# Designing a minibinder for a MarR family regulator

Our target was a DNA-binding MarR family transcriptional regulator from Bacillota.

Target sequence: MSKERTIELINESMLTLMEFTRKNRGPIKGFRSRDLSILVYILMQEKKEPVTMSHLAQNLRVTPAAASQIISGYEKNGWVKRIRSNEDRRTVTIQVTDTIREKILSKWKEHQEALSCFLDELGEEDCENLYRILNKIIDFSRKNHVVDPIE

Starting minibinder: SSLAEFGSLLSDWWNNDDADDDDLEEIRSLMKKNPNDPEFQEFLLKFLTSFADALTPALPYPDGDDEDSDLAALFAVVNFEDTFEELIEELKS

Folding the sequences together gives this model.
């Protein structure tokens, strides 16, 4: 297969992936992607241990004061709540509210269904090849520093 | 520039809930015009890498079922959307 034909196939595949991404983008209307990323991070950490302002600030790579301002906005919107520890009154933890947790998990179910339908159409052999190819792309990119995975 | 025009079309298409096949065909036409442009190829590789990072945790191979994997996969998908928006904005500058 010629190099020109190969580039054409890759470009068409990329358009298909962009279209798939667009159809499944923005799990909750009214949230910016960064805000949703922060909320999901809090949800993930809640399952392991209480989320403190210091933990959040470190993850976001901002000062605790800046993190506090972000959380104050989320609290005003009803997205998170602050909880003071009875054991240590200086320790404040952050939780996502039940309402927002349910919205996020419901949207995730929609994403999972879309992916499952796509994988069913591909069939088992093509899914295995896709997984193998995706890992090769990731390995190449990490070895050559193509994308900065963590800033 | 041609790359900035591509970025603007992507941005409009990405943010327009009513976008259709005609909008996608315009993007396709720009991609065919300069398929070997190094800046365009760099954008595509960054997109593909970010997409692979987001999709791989959602696939069930080879680790099987892990109860915490759903949140990790969701986090990867959400981070990808943020990363893609940043890549598009870089094209427009």
């Amino acid at each position: 297969m010629s190099k020109e034909r190969t580039i054409e196939l890759i470009n068409e595949s990329m358009l298909t992936l962009m279209e798939f991404t667009r159809k499944n983008r923005g799990p909750i209307k009214g949230f910016r992607s960064r805000d949703l990323s922060i909320l999901v991070y809090i949800l993930m950490q809640e399952k392991k241990e209480p989320v403190t302002m210091s933990h959040l600030a470190q993850n976001l790579r901002v000062t605790p004061a800046a993190a506090s301002q972000i959380i104050s906005g989320y609290e005003k919107n009803g997205w998170v709540k602050r909880i003071r520890s009875n054991e240590d009154r200086r320790t404040v933890t952050i939780q996502v509210t039940d309402t927002i947790r349910e919205k996020i998990l419901s949207k995730w179910k929609e994403h999972q269904e879309a992916l499952s339908c796509f994988l069913d159409e591909l069939g088992e052999e093509d899914c295995e090849n896709l997984y193998r190819i995706l890992n090769k792309i990731i390995d190449f990119s990490r070895k050559n520093h193509v994308v900065d995975p963590i800033e | 520039s041609s790359l900035a025009e591509f970025g603007s079309l992507l941005s409009d298409w990405w943010n327009n809930d009513d976008a259709d096949d005609d909008d996608l065909e315009e993007i396709r036409s720009l991609m065919k015009k300069n398929p070997n442009d190094p800046e365009f190829q760099e954008f595509l590789l960054k997109f593909l890498t970010s997409f692979a990072d987001a999709l791989t945790p959602a696939l069930p191979y080879p680790d099987g079922d892990d109860e915490d994997s759903d949140l990790a996969a969701l986090f990867a998908v959400v981070n990808f959307e943020d990363t893609f928006e940043e890549l598009i904005e870089e094209l427009k500058s």

Every structure and outcome here was computed, with each effect judged by comparing predicted interfaces rather than by measurement.

## Candidate 1

We began with K32->T/F47->I/L71->H. The binder's K32 only grazed target E12, while F47 rested on target M14, L17 and M18, and L71 on L43, M44, K47 and L105.

According to the structural model, these mutations decreased binding, so we kept the starting design. The new I47 reached only M14, and H71 lost L43 and L105. A smaller side chain and a more polar one probably covered these hydrophobic patches less well.

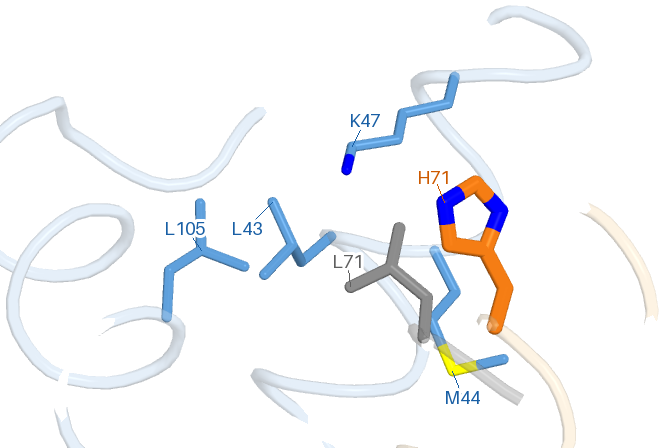
L71->H beside target L43, M44, K47 and L105, with the old side chain gray, the new one orange and target residues blue. In every panel, a dashed line is a polar contact in that particular model; the text follows the consensus of the predictions, so the two can differ.

## Candidate 2

Next came W14->D/N16->Q/P62->F. The binder's W14 lay against target T21, R22 and R25, N16 made a backbone hydrogen bond with R22, and P62 touched Y131.

Set against the starting design, this candidate's predicted binding was indistinguishable, and we left it aside. D14 gave up the tryptophan's contacts, but Q16 found target F31 and R32, and F62 found W108, Q112 and L115. The gains may have offset the losses.

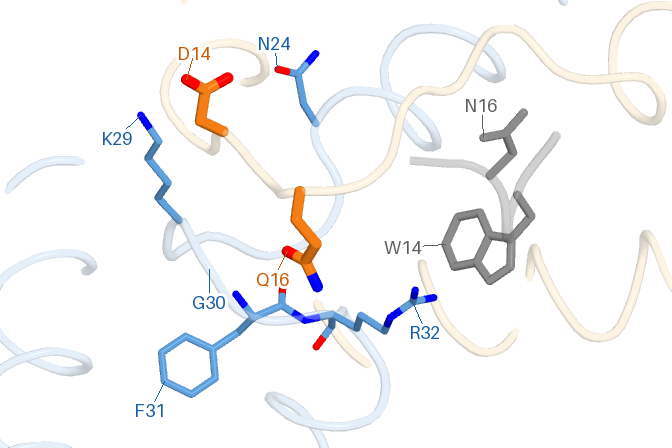
W14->D/N16->Q near target K29, F31 and R32, with the old binder laid onto the new pose.

## Candidate 3

In R28->G/L45->M/E85->Q, the binder's R28 had formed a salt bridge with target E12 and touched L15. L45 had leaned on target F140 and V146, and E85 had brushed S33.

The predicted affinity came out even, and the starting design stayed. G28 lost the salt bridge, M45 only skimmed target S141, and Q85 had no stable partner. The contacts do not explain why so much could go at no apparent cost.

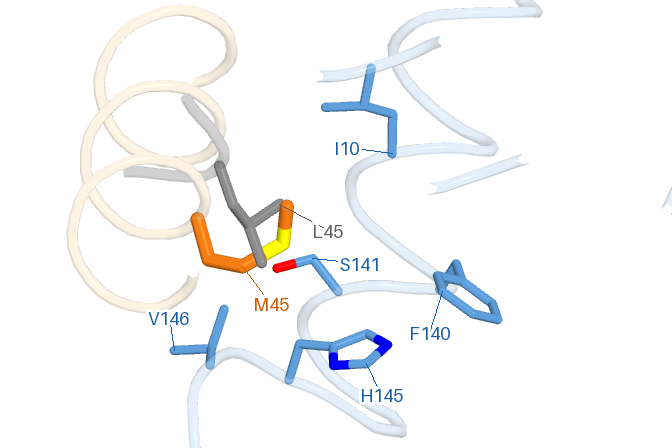
L45->M near target F140, S141 and V146.

## Candidate 4

N15->Q lengthened a binder side chain that only just reached target R25.

According to the model, this left binding unaffected, and we did not keep it. Glutamine made the same faint contact, as one might expect of a conservative swap at the edge of an interface.

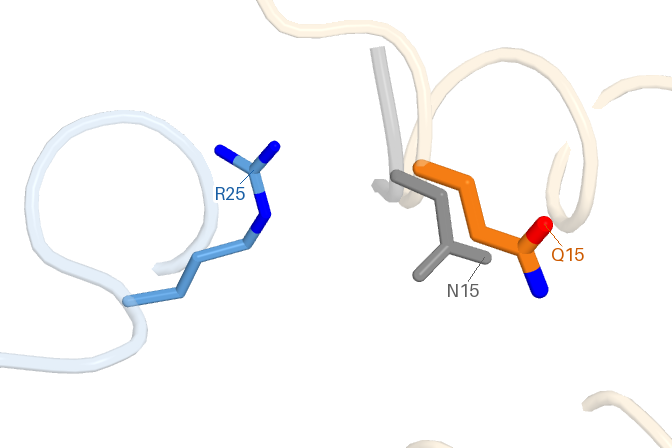
N15->Q beside target R25.

## Candidate 5

D53->K/T56->I/A58->I lay along the binder's third helix. D53 had touched target I138 and paired with R142, T56 had rested on Y131, and A58 had hardly reached L115.

Against the starting design, predicted binding was superior, and this became the best design so far. I56 spread across target Y131, L134, N135 and I138, and I58 settled onto L115. K53 kept I138 and switched its salt bridge to D148. Fuller hydrophobic packing is a plausible reason, though we cannot credit any one mutation.

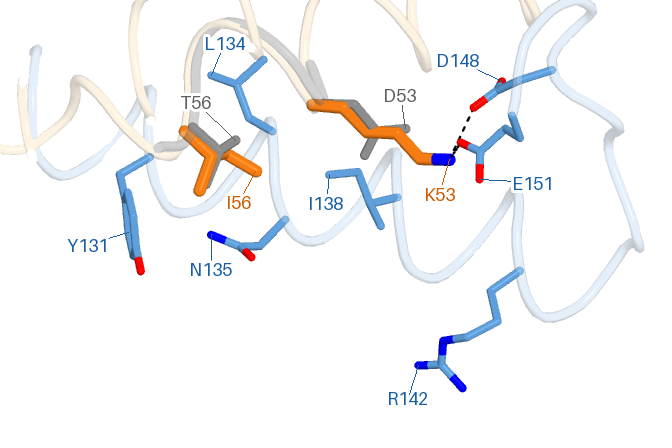
T56->I/D53->K near target Y131, L134, N135, I138, R142 and D148.

## Candidate 6

On that new background came F51->K/I56->Y/L74->V. The binder's F51 had covered target L17, I56 the patch around L134, and L74 both V40 and W108.

The predicted affinity came out behind, so candidate 5 stood. K51 traded L17 for a hydrogen bond to target T21, Y56 lost L134, and V74 exchanged V40 for I104. The hydrogen bond probably could not repay the lost nonpolar contact, especially with a charge brought into the interface.

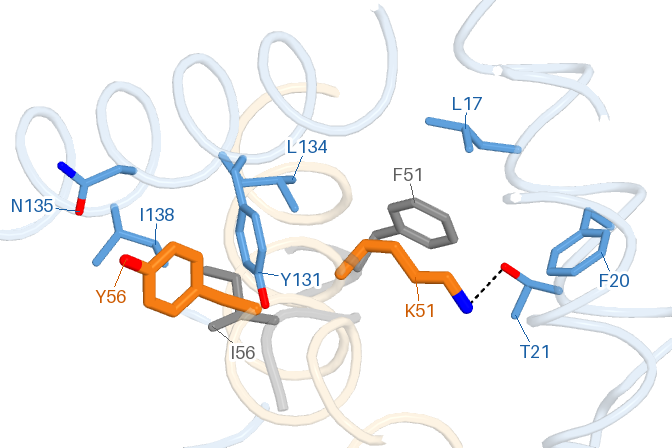
I56->Y/F51->K near target L17, T21, Y131, L134, N135 and I138.

## Candidate 7

P35->I replaced a proline in the binder's second helix that lightly touched target I7 and N11.

According to the model, binding was unaffected, and candidate 5 remained. Isoleucine sat more firmly on both residues, but the binder's W13 lost a backbone hydrogen bond to target R22. The added packing was apparently too little to matter alone.

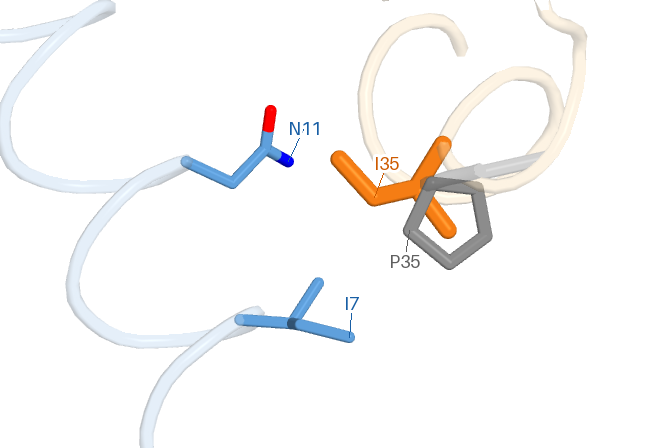
P35->I beside target I7 and N11.

## Candidate 8

With L48->N/S50->D/E85->R, consider the binder's L48, which lay between target M14 and I137. S50 and E85 only grazed target D148 and S33, respectively.

Set against the best design so far, predicted binding was far inferior, and we discarded the candidate. The binder shifted its pose. N48 hydrogen-bonded to target N11 and kept M14 but lost I137, while D50 and R85 had no lasting contacts. A polar amide probably suited this hydrophobic site poorly, and D50 may also have been repelled by D148.

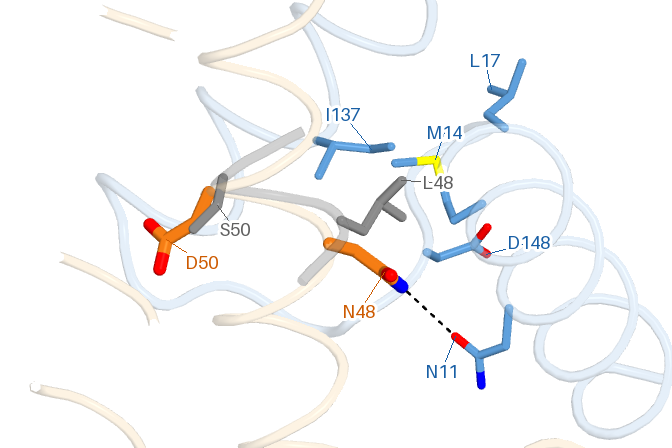
L48->N/S50->D near target N11, M14, I137 and D148.

## Candidate 9

Then came L55->P/P60->S/E67->F. The binder's L55 touched target L134, and P60 skimmed Y131. E67 lay against target K47 and L105, forming salt bridges with K47 and R101.

The predicted affinity came out behind, leaving candidate 5 in place. P55 and S60 kept the old contacts, and F67 still packed but could form no salt bridges. Lost charge pairing is one likely cause, and a proline straining the helix is another.

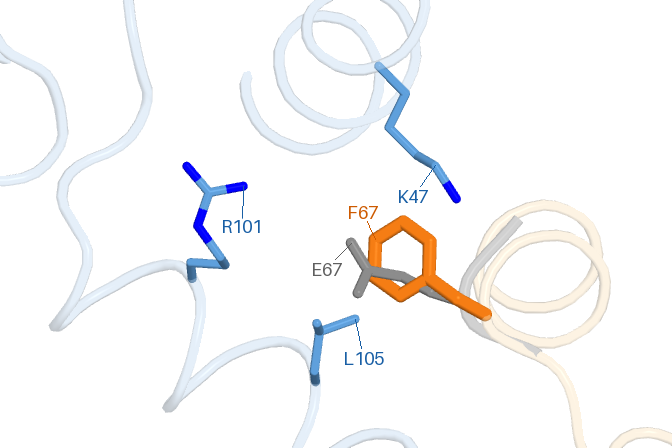
E67->F beside target K47, R101 and L105.

## Candidate 10

L48->H/F51->H/F84->M changed the binder residues resting on target M14 and I137, on L17, and on M18, respectively.

According to the model, these mutations decreased binding, and we dropped them. H48 kept M14 and hydrogen-bonded to the backbone of target I10, but lost I137. H51 and M84 kept their partners. As with N48, a new hydrogen bond seemed a poor substitute for leucine's hydrophobic fit.

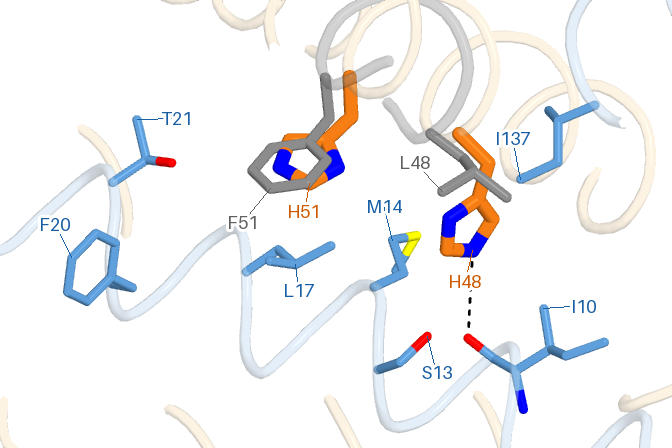
L48->H/F51->H near target I10, M14, L17 and I137.

## Candidate 11

In L24->Y/S50->F/F75->I, the binder's L24 had touched target E19 and S50 had brushed D148. F75 had spanned target V40, Y41 and M44.

Against the best design so far, predicted binding was inferior, so candidate 5 stayed. Y24 added packing and a backbone hydrogen bond at target L15, and F50 found V147, but I75 held only V40. Losing the ring's broad reach may have outweighed those gains.

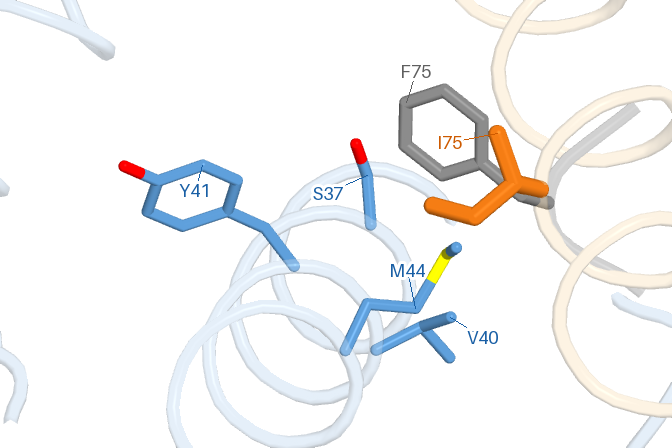
F75->I near target V40, Y41 and M44.

## Candidate 12

L74->I changed only the branching of a binder side chain lying on target V40 and W108.

The predicted affinity came out even, and we stayed with candidate 5. I74 kept both partners and added target I28 and L36, while the binder's D70 lost a backbone hydrogen bond to W108. Either isomer seemed to suit this patch.

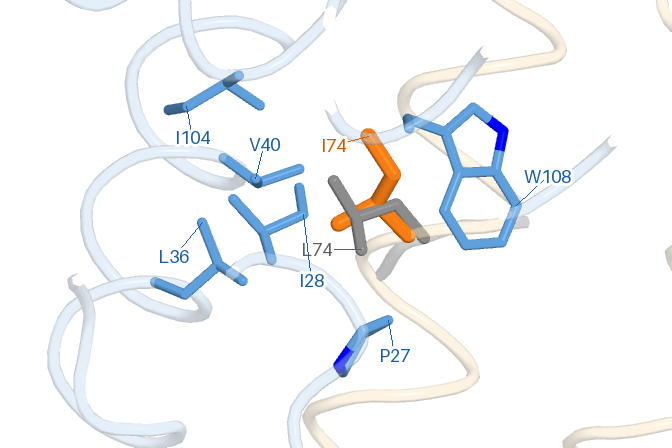
L74->I among target I28, L36, V40 and W108.

## Candidate 13

Next was L10->Y/L48->P/F80->M. The binder's L10 was just within reach of target M18, L48 sat on M14 and I137, and F80 rested on T21.

According to the model, these mutations sharply decreased binding, and none was kept. Y10 packed against M18, P48 retained leucine's partners, and M80 loosened from T21. Elsewhere, the binder's F43 and F84 lost M18, and F47 lost L17. Proline, lacking a backbone NH, may have distorted the third helix, though Y10 could also have crowded its neighbours off M18.

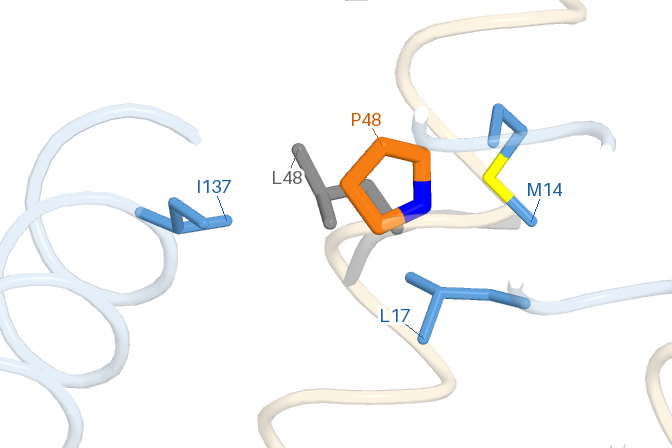
L48->P near target M14, L17 and I137.

## Candidate 14

In Y61->N/A73->N/V78->L, the binder's Y61 had touched target Q112, A73 had touched W108, and V78 had met P27, L36 and S37.

Set against the best design so far, predicted binding was indistinguishable, and candidate 5 held. N61 made no stable contact, although the neighbouring P62 gained target Q112 and L119. N73 stayed on W108, and L78 lay on L36 and V40. These exchanges may simply have balanced.

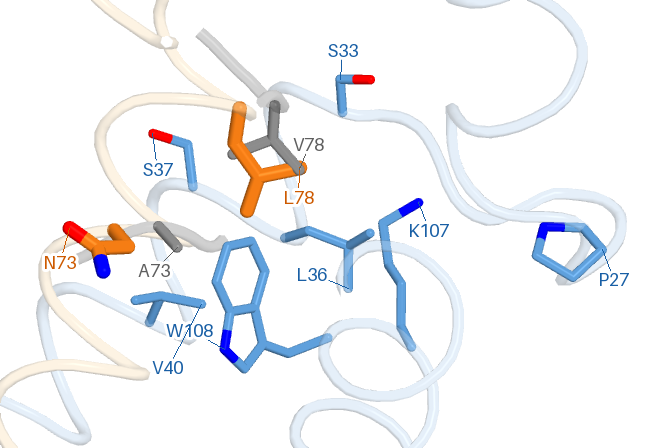
V78->L/A73->N near target P27, L36, S37, V40 and W108.

## Candidate 15

L55->F/E67->F/F75->I revisited the binder's L55 on target L134, E67 paired with K47 and R101, and F75 across V40, Y41 and M44.

The predicted affinity came out behind, so we kept candidate 5. F55 added target L130, but F67 again lacked the salt bridges and I75 again lost Y41 and M44. The repetition suggests that E67 and F75 mattered, although neither was changed alone.

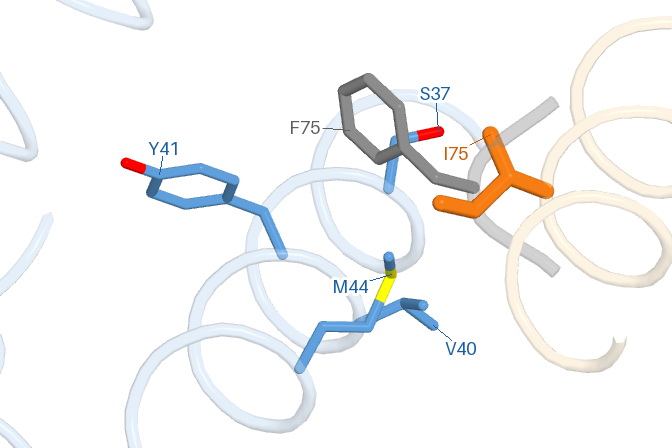
F75->I beside target V40, Y41 and M44.

## Candidate 16

P35->I/D63->E/L74->I joined two earlier mutations with one in a loop. The binder's P35 had grazed target I7 and N11, D63 had no regular partner, and L74 had rested on V40 and W108.

According to the model, the combination increased binding, making it the best design so far. I35 packed on I7 and N11, and I74 added target I28 and L36, while E63 made no stable contact. Neither isoleucine had helped alone. Small gains may have added up, or E63 may have acted indirectly, but the contacts cannot tell us which.

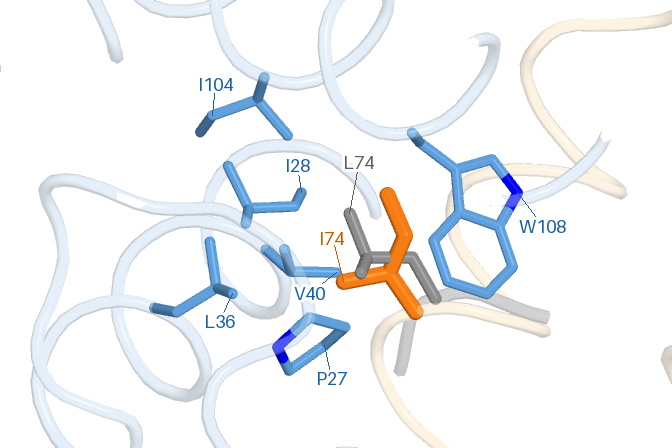
L74->I near target I28, L36, V40 and W108.

## Candidate 17

On this background, Y61->N replaced a binder loop residue that lay against target Q112 and S116.

Set against candidate 16, predicted binding was superior, and we kept the mutation. N61 itself had no steady partner, but the binder's P60 now packed on target Y131, and P62 on L115 and S116. Removing the bulky ring probably let the loop settle closer. The same mutation had brought no net gain in candidate 14, so its value apparently depended on the surrounding sequence.

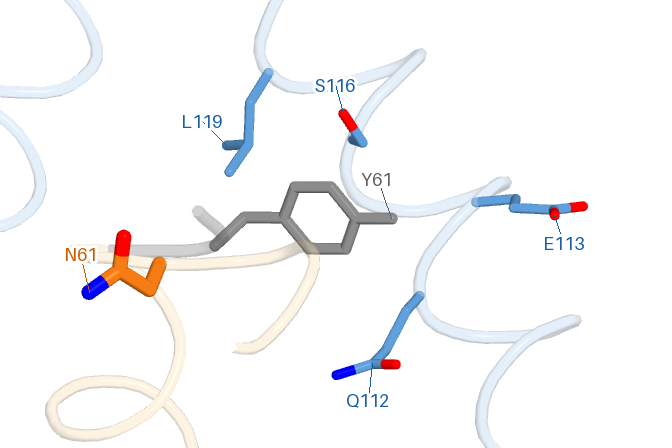
Y61->N near target Q112, S116 and L119.

## What the target wants

Candidate 17 was the best overall, carrying P35->I/D53->K/T56->I/A58->I/Y61->N/D63->E/L74->I. Its interface was modelled with confidence, and its predicted binding was far better than that of the starting design.

Final sequence: SSLAEFGSLLSDWWNNDDADDDDLEEIRSLMKKNINDPEFQEFLLKFLTSFAKALIPILPNPEGDDEDSDLAAIFAVVNFEDTFEELIEELKS

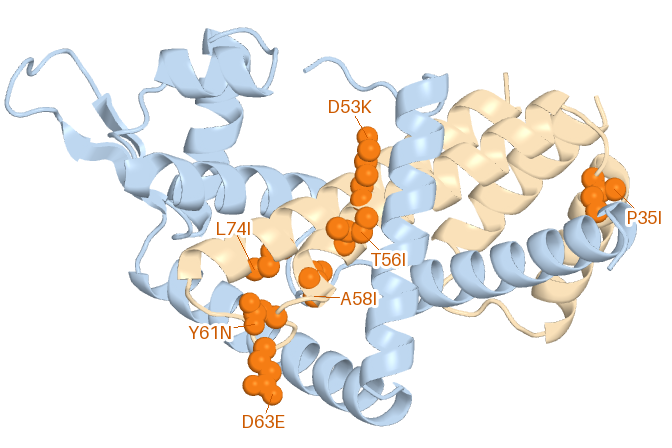
The final complex, with the target pale blue, the binder pale orange and side chains that differ from the start as orange spheres.

The predictions favored a broad hydrophobic surface on the binder's third and fourth helices. That meant phenylalanines at 47 and 51 over the target's M14, L17 and M18 patch, and leucine at 48 between M14 and I137. Isoleucines at 56 and 58 suited target L134, I138 and L115. Binder L71, I74 and the aromatic F75 covered the surface around target V40, M44 and W108.

Around this core, the predictions favored an acidic residue at binder position 67, facing target K47 and R101. In the final design they also favored the smaller asparagine at 61, with P62 lying on the target and E63 hydrogen-bonding to target Q112 and S116.

They disfavored polar residues at binder positions 48, 51 and 71, smaller side chains at 47 and 75, and prolines within the third helix, even when new hydrogen bonds or extra packing appeared. Those mutations all came in groups, so the lessons for individual positions remain inferences.